A phenylalanine on an exposed β-strand lay at the centre of this site, between open backbone on one side and a hydrophobic patch rimmed with charged residues on the other. The target was an AB hydrolase-1 domain-containing protein from Mycobacteriales, possibly just one domain of it.

Target sequence: MSTLPALDGVEHRFVDLDGGITIHVADAGPADGPAVMLVHGFPENWWEWHELIGPLAADGYRVLCPDLRGAGWSSAPRSRYTKKEMADDLAGVLDQLGIASVRLVAHDWGGPVAFIMMLRYPAKVTGFFGMNTAAPWFPRDLGMVRDIWRFWYQIPILLPVIGPG

Starting minibinder, 84 residues: QFSEALFLVVEIADEGGREPFYFPGPFSPKREKELQKLANESNKEIKEARRQGGDLEKVLADVKLRFIRLYFKFQDEQRAAAAQ

All structures, and every gain or loss of binding, were computed rather than measured.

At the start, the binder's first strand paired with the target backbone from Phe128 to Asn132. Its second helix covered the central target residue, Phe129, and reached target Leu56, Val105 and Arg103. Each trial made swaps in the working design, the best binder so far, and was compared with it.

Trial 1 changed phenylalanine 7 to leucine, phenylalanine 67 to aspartate and tyrosine 71 to asparagine. Predicted affinity was far lower. Leu7 lost target Phe115 and Phe128, Asn71 lost the hydrogen bond to the target's Phe128 backbone, and Asp67 put a charge against target Phe129. Stripping aromatic rings from this nonpolar surface was a likely cost.

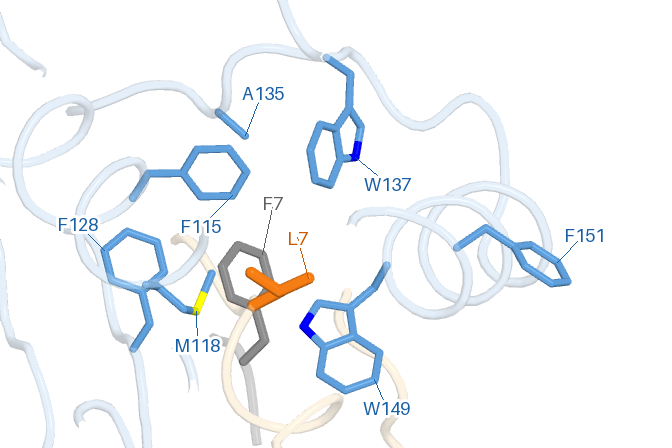
Phenylalanine 7 (gray) to leucine (orange), with target residues including Phe115, Met118, Phe128 and Trp137 in blue. Only one of the repeated predictions is pictured each time, with dashes for its possible hydrogen bonds; the text goes by what most predictions agree on, which may be fewer bonds.

Trial 2 combined phenylalanine 2 to valine, isoleucine 68 to glutamine and phenylalanine 72 to aspartate, and was predicted to be severely deleterious. The variant could not be placed reliably. Binder Ile68 and Phe72 had covered target Val36, Val105 and Phe129, a patch that probably offered polar side chains little in exchange for shedding water.

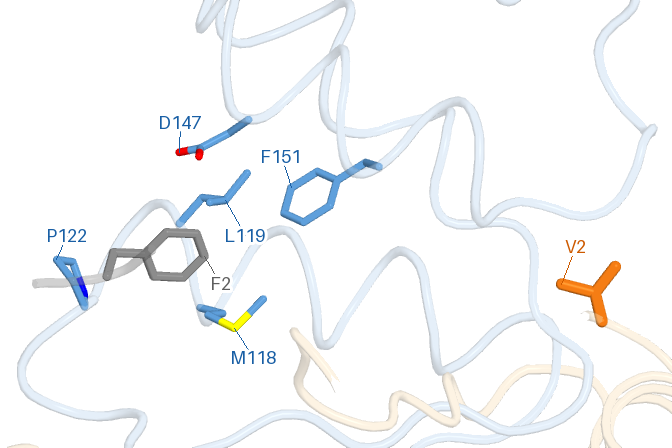
Phenylalanine 2 to valine, with the variant overlaid on the earlier pose, near target Met118 and Pro122.

In trial 3, phenylalanine 7 to histidine, valine 10 to tyrosine and phenylalanine 67 to leucine were together predicted to be harmful. Leu67 still met target Phe129, but neither new strand residue held a stable contact. The backbone bonds from binder position 10 to target Gly130 and Asn132 disappeared, suggesting that the strand pairing had loosened.

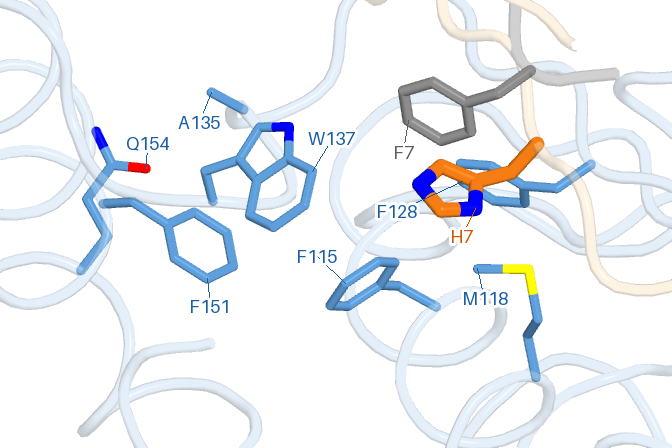
Phenylalanine 7 to histidine, with target Phe115, Met118 and Phe128.

Trial 4 swapped glutamate 11 to valine, alanine 61 to serine and glutamine 75 to asparagine. The set was predicted to be neutral and was not kept. Binder Asn75 preserved the amide's hydrogen bonds to target Arg103 and Thr126. Binder Ser61 gained one to target Glu51, while Val11 only grazed target Asn132.

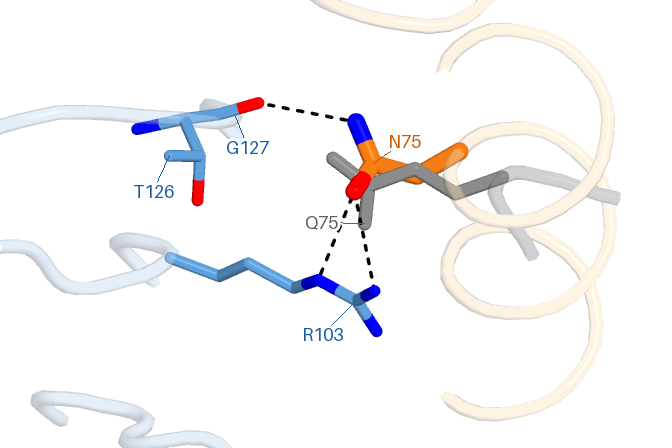
Glutamine 75 to asparagine, beside target Arg103, Thr126 and Gly127.

Trial 5, with phenylalanine 7 to arginine, valine 10 to isoleucine and phenylalanine 72 to methionine, gave a variant predicted to bind worse. Met72 no longer reached target Val105. The binder's first strand lost its pairing, and its second strand moved in, with Pro20 bonding to the target's Asn132 backbone. The new contacts apparently did not make up for the old.

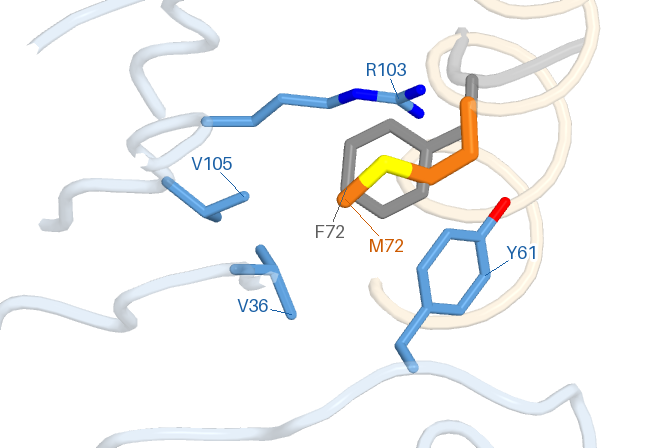
Phenylalanine 72 to methionine, among target Val36, Tyr61, Arg103 and Val105.

Trial 6 changed leucine 6 to proline, phenylalanine 72 to leucine and arginine 79 to leucine. Predicted affinity was higher, and this became the working design. Proline has no backbone NH to donate, and binder position 6 lost its bond to target Phe128. The first strand gave way as binder Asp14, Glu19 and Pro20 engaged target Asn132. Leu72 kept target Val36, Tyr61 and Arg103, and Leu79 removed a positive charge near that arginine. Trial 5 had shifted similarly, so the change of strand alone did not explain the gain.

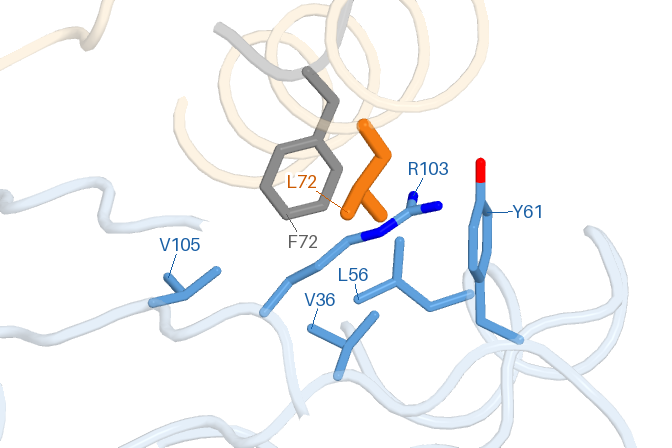
Phenylalanine 72 to leucine, among target Val36, Tyr61, Arg103 and Val105.

Trial 7 combined valine 9 to phenylalanine, proline 24 to leucine and leucine 79 to arginine. It was predicted to be beneficial, and all three swaps were carried forward. Leu24 made a backbone hydrogen bond with target Phe128 that proline had not, plausibly because it supplied an NH to extend the second strand's pairing. Phe9 had no lasting contact, and Arg79 restored the like charge beside target Arg103.

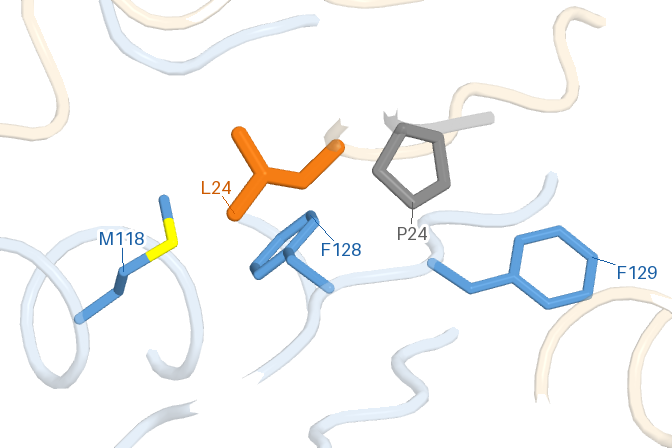
Proline 24 to leucine, with target Met118, Phe128 and Phe129.

In trial 8, phenylalanine 2 to valine, glutamate 11 to tryptophan and phenylalanine 67 to tryptophan lowered predicted affinity. Trp11 lay against target Asn132 and Thr133, and Trp67 stayed on target Phe129. Binder Leu8 paired with the target again while Glu19, Pro20 and Phe21 lost contacts, suggesting that the two binder strands competed for the same edge.

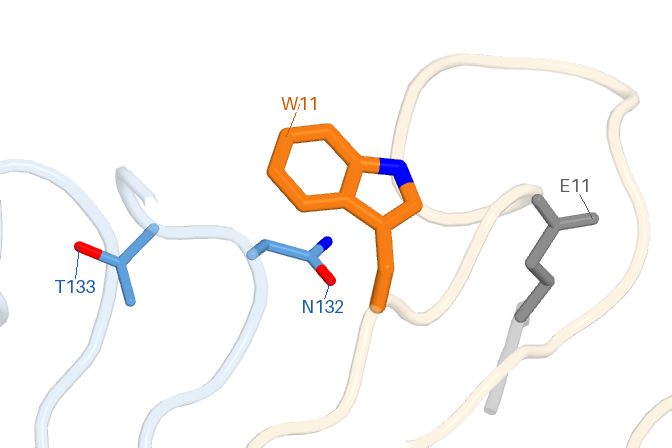
Glutamate 11 to tryptophan, with the old binder overlaid on the new pose, beside target Asn132 and Thr133.

Trial 9 swapped phenylalanine 7 to glutamate, aspartate 76 to serine and arginine 79 to leucine. The variant was predicted to bind far worse. Ser76 hydrogen-bonded to target Arg103 but gave up the salt bridge there and the bond to target Tyr61, while Glu7 left target Phe115 and Phe128. Losing the acidic partner for the arginine may have contributed.

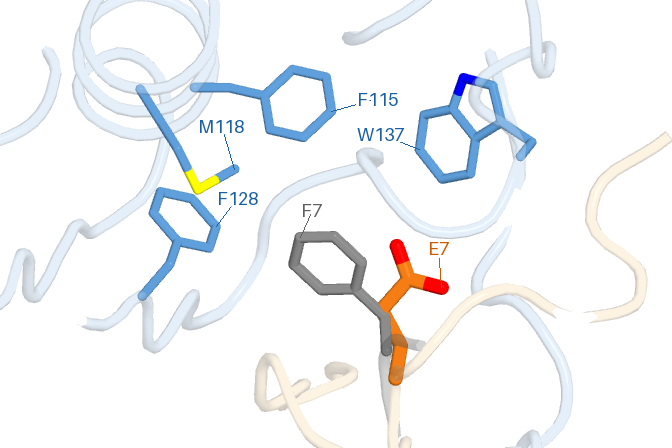
Phenylalanine 7 to glutamate, with target Phe115, Met118, Phe128 and Trp137.

Trial 10 introduced phenylalanine 2 to valine, phenylalanine 7 to alanine and glutamate 19 to arginine. These were predicted to be harmless, and the working design stayed unchanged. Arg19 rested on target Asn132 as glutamate had. Ala7 lost the contacts with target Phe115 and Phe128, which suggested that the ring at position 7 was dispensable in this arrangement.

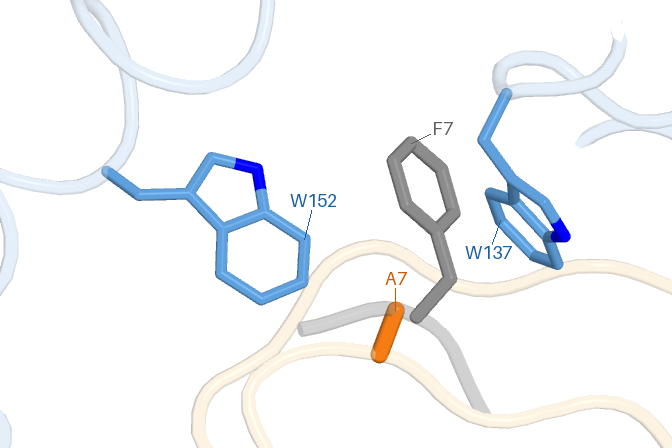
Phenylalanine 7 to alanine, with the old binder overlaid on the new pose, near target Trp137 and Trp152.

Trial 11, comprising phenylalanine 7 to leucine, leucine 24 to arginine and tyrosine 71 to phenylalanine, was predicted to be deleterious. Leu7 disengaged, and Arg24 kept its backbone pairing. Phe71 added contacts with target Arg103 and Val105 but, lacking a hydroxyl, lost the bond to the target's Phe128 backbone. That bond may have mattered more than the added packing.

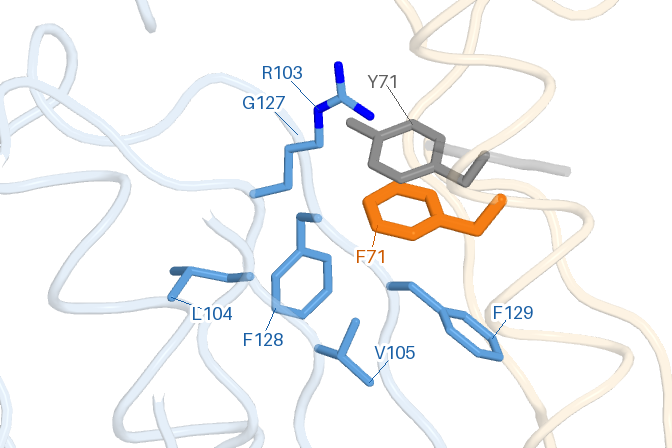
Tyrosine 71 to phenylalanine, among target Arg103, Val105, Phe128 and Phe129.

Trial 12 changed phenylalanine 21 to tyrosine, leucine 24 to isoleucine and arginine 79 to glutamine. Predicted affinity was lower. Tyr21 came off target Phe129 and only brushed Met131, and Ile24 lost the backbone bond to target Phe128. Loosening the second strand seemed to outweigh a new hydrogen bond from Gln79 to target Arg103.

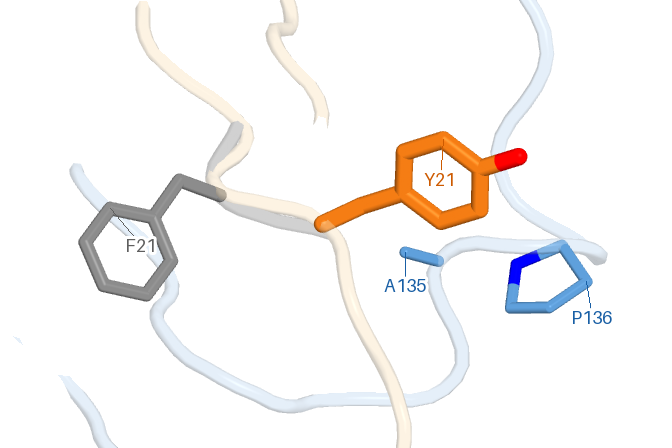
Phenylalanine 21 to tyrosine, with the old binder overlaid on the new pose, near target Ala135 and Pro136.

In trial 13, phenylalanine 7 to leucine, leucine 65 to phenylalanine and arginine 79 to methionine gave a design predicted to bind worse. Phe65 met the same target residues as before, Leu52, Pro55 and Leu56, and Met79 scarcely reached target Arg103. Leu7 lost the ring's packing, but so had alanine in trial 10, so the contacts left the result unexplained.

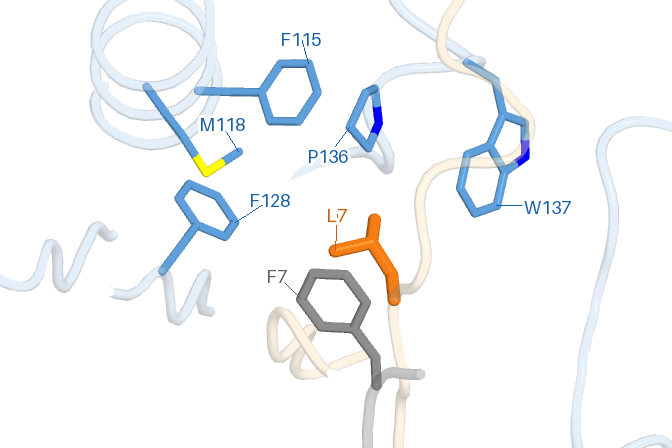
Phenylalanine 7 to leucine, with target Phe115, Phe128 and Pro136.

Trial 14 combined phenylalanine 2 to leucine, glutamate 19 to threonine and glutamine 75 to leucine. Predicted affinity was about the same, and the swaps were not adopted. Binder position 2 remained off the interface, while Thr19 and Leu75 preserved the packing against target Asn132 and Arg103, respectively. Neither contact appeared to demand a particular chemistry.

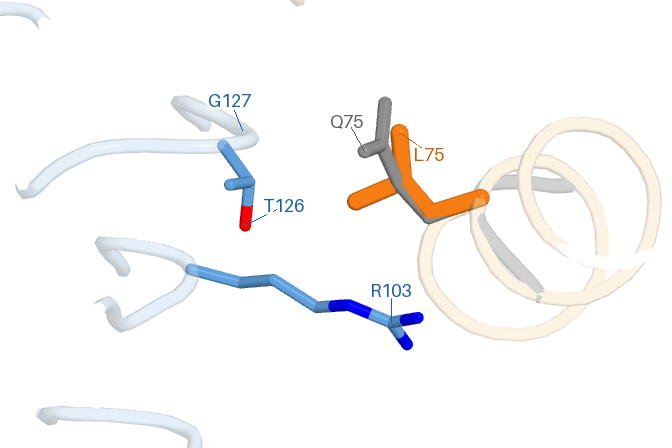
Glutamine 75 to leucine, with the old binder overlaid on the new pose, beside target Arg103, Thr126 and Gly127.

Trial 15 swapped phenylalanine 2 to tryptophan, tyrosine 22 to asparagine and isoleucine 68 to phenylalanine, and was predicted to be very harmful. Trp2 found no stable partner. Asn22 kept the backbone bond to target Gly130 but lost Thr133 and Ala135. Phe68 reached further, to target Leu38, Leu52 and Met131, while binder Leu65 lost target Leu52. Crowding under the helix, the missing tyrosine ring or both could have been responsible.

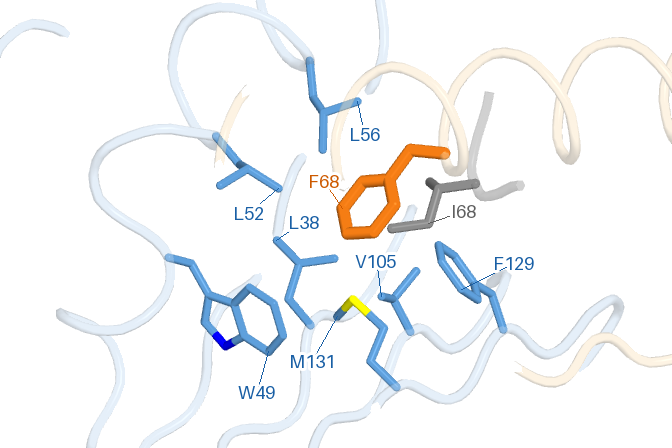
Isoleucine 68 to phenylalanine, among target Leu38, Leu52, Leu56, Val105, Phe129 and Met131.

Trial 16 introduced glutamate 19 to threonine, leucine 65 to glutamine and tyrosine 71 to asparagine. Predicted affinity was much lower. Gln65 lost target Pro55 and Leu56, and Asn71 lost target Gly127 and Phe128, including the backbone bond. Thr19 also lost contact, but that swap had been tolerated in trial 14, making the two helix swaps the likelier cause.

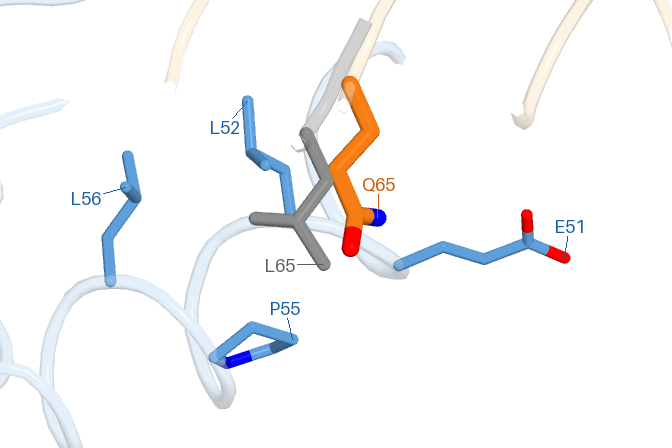
Leucine 65 to glutamine, beside target Glu51, Leu52, Pro55 and Leu56.

In trial 17, phenylalanine 23 to leucine, glutamine 78 to phenylalanine and arginine 79 to lysine were predicted to be deleterious. Leu23 still touched target Phe129, Phe78 made no consistent contact, and Lys79 only skimmed target Arg103. Binder Tyr71 slipped off target Gly127. These small changes gave no clear explanation, though leucine may have covered the target ring less well.

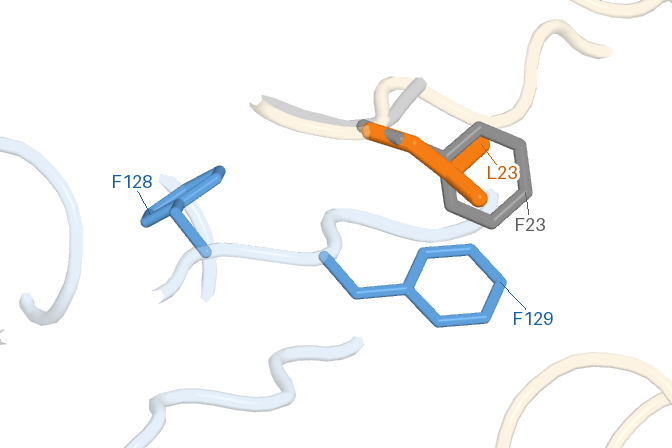
Phenylalanine 23 to leucine, beside target Phe128 and Phe129.

Trial 18 changed phenylalanine 7 to proline, leucine 65 to alanine and leucine 72 to histidine. The variant was predicted to bind much worse. Pro7 disengaged, Ala65 hardly reached target Leu52 and Leu56, and binder Asp76 lost its bond to target Tyr61. His72 kept leucine's contacts with a more polar side chain. Poorer hydrophobic coverage by the helix was a plausible cause.

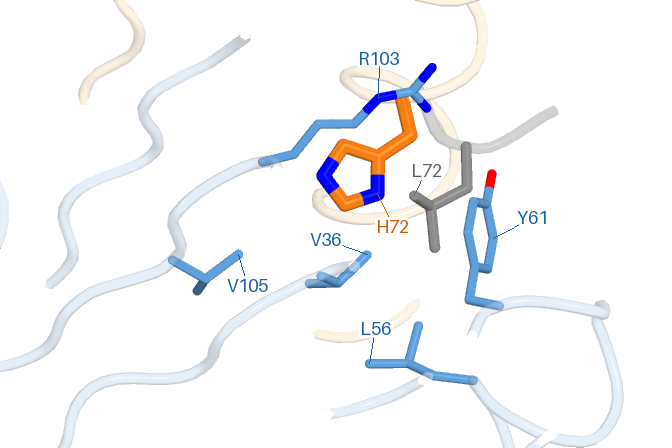
Leucine 72 to histidine, among target Val36, Tyr61 and Arg103.

The best design overall came from trial 7. It was predicted to bind better than the start, with a confidently modelled interface. It carried leucine 6 to proline, valine 9 to phenylalanine, proline 24 to leucine and phenylalanine 72 to leucine, with position 79 back at arginine.

Final sequence: QFSEAPFLFVEIADEGGREPFYFLGPFSPKREKELQKLANESNKEIKEARRQGGDLEKVLADVKLRFIRLYLKFQDEQRAAAAQ

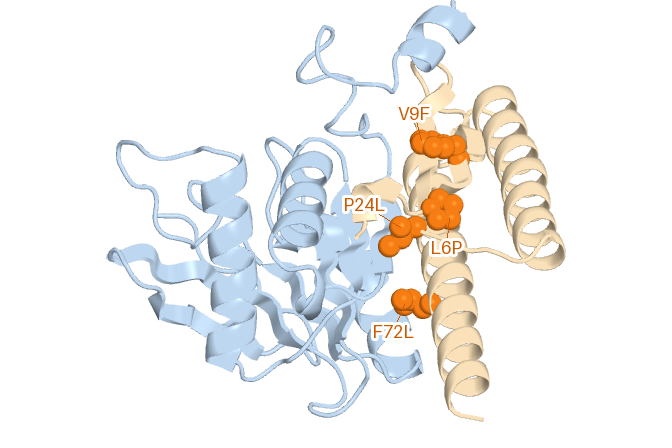
The final complex, with the target pale blue, the binder pale orange and side chains that differ from the start as orange spheres.

Because swaps always came in groups, the preferences of single positions remained inferences. The predictions favored a binder strand paired with the backbone of target Phe128, Gly130 and Asn132, here through binder Leu24, Tyr22 and Pro20. They also favored aromatic rings along that strand, with Phe21 and Phe23 on target Phe129 and Tyr22 on target Thr133 and Ala135.

On the binder helix, the predictions favored medium aliphatic side chains at 65, 68 and 72, phenylalanine at 67, a hydrogen-bonding tyrosine at 71 and an aspartate at 76 facing target Arg103. Binder Arg69 formed a salt bridge with target Asp59 but was never varied, and binder positions 2, 19 and 75 appeared tolerant. The changes to avoid were polar or very small residues over the hydrophobic patch, extra bulk at 65 or 68, and swaps that loosened the second strand's pairing, even when they added contacts elsewhere.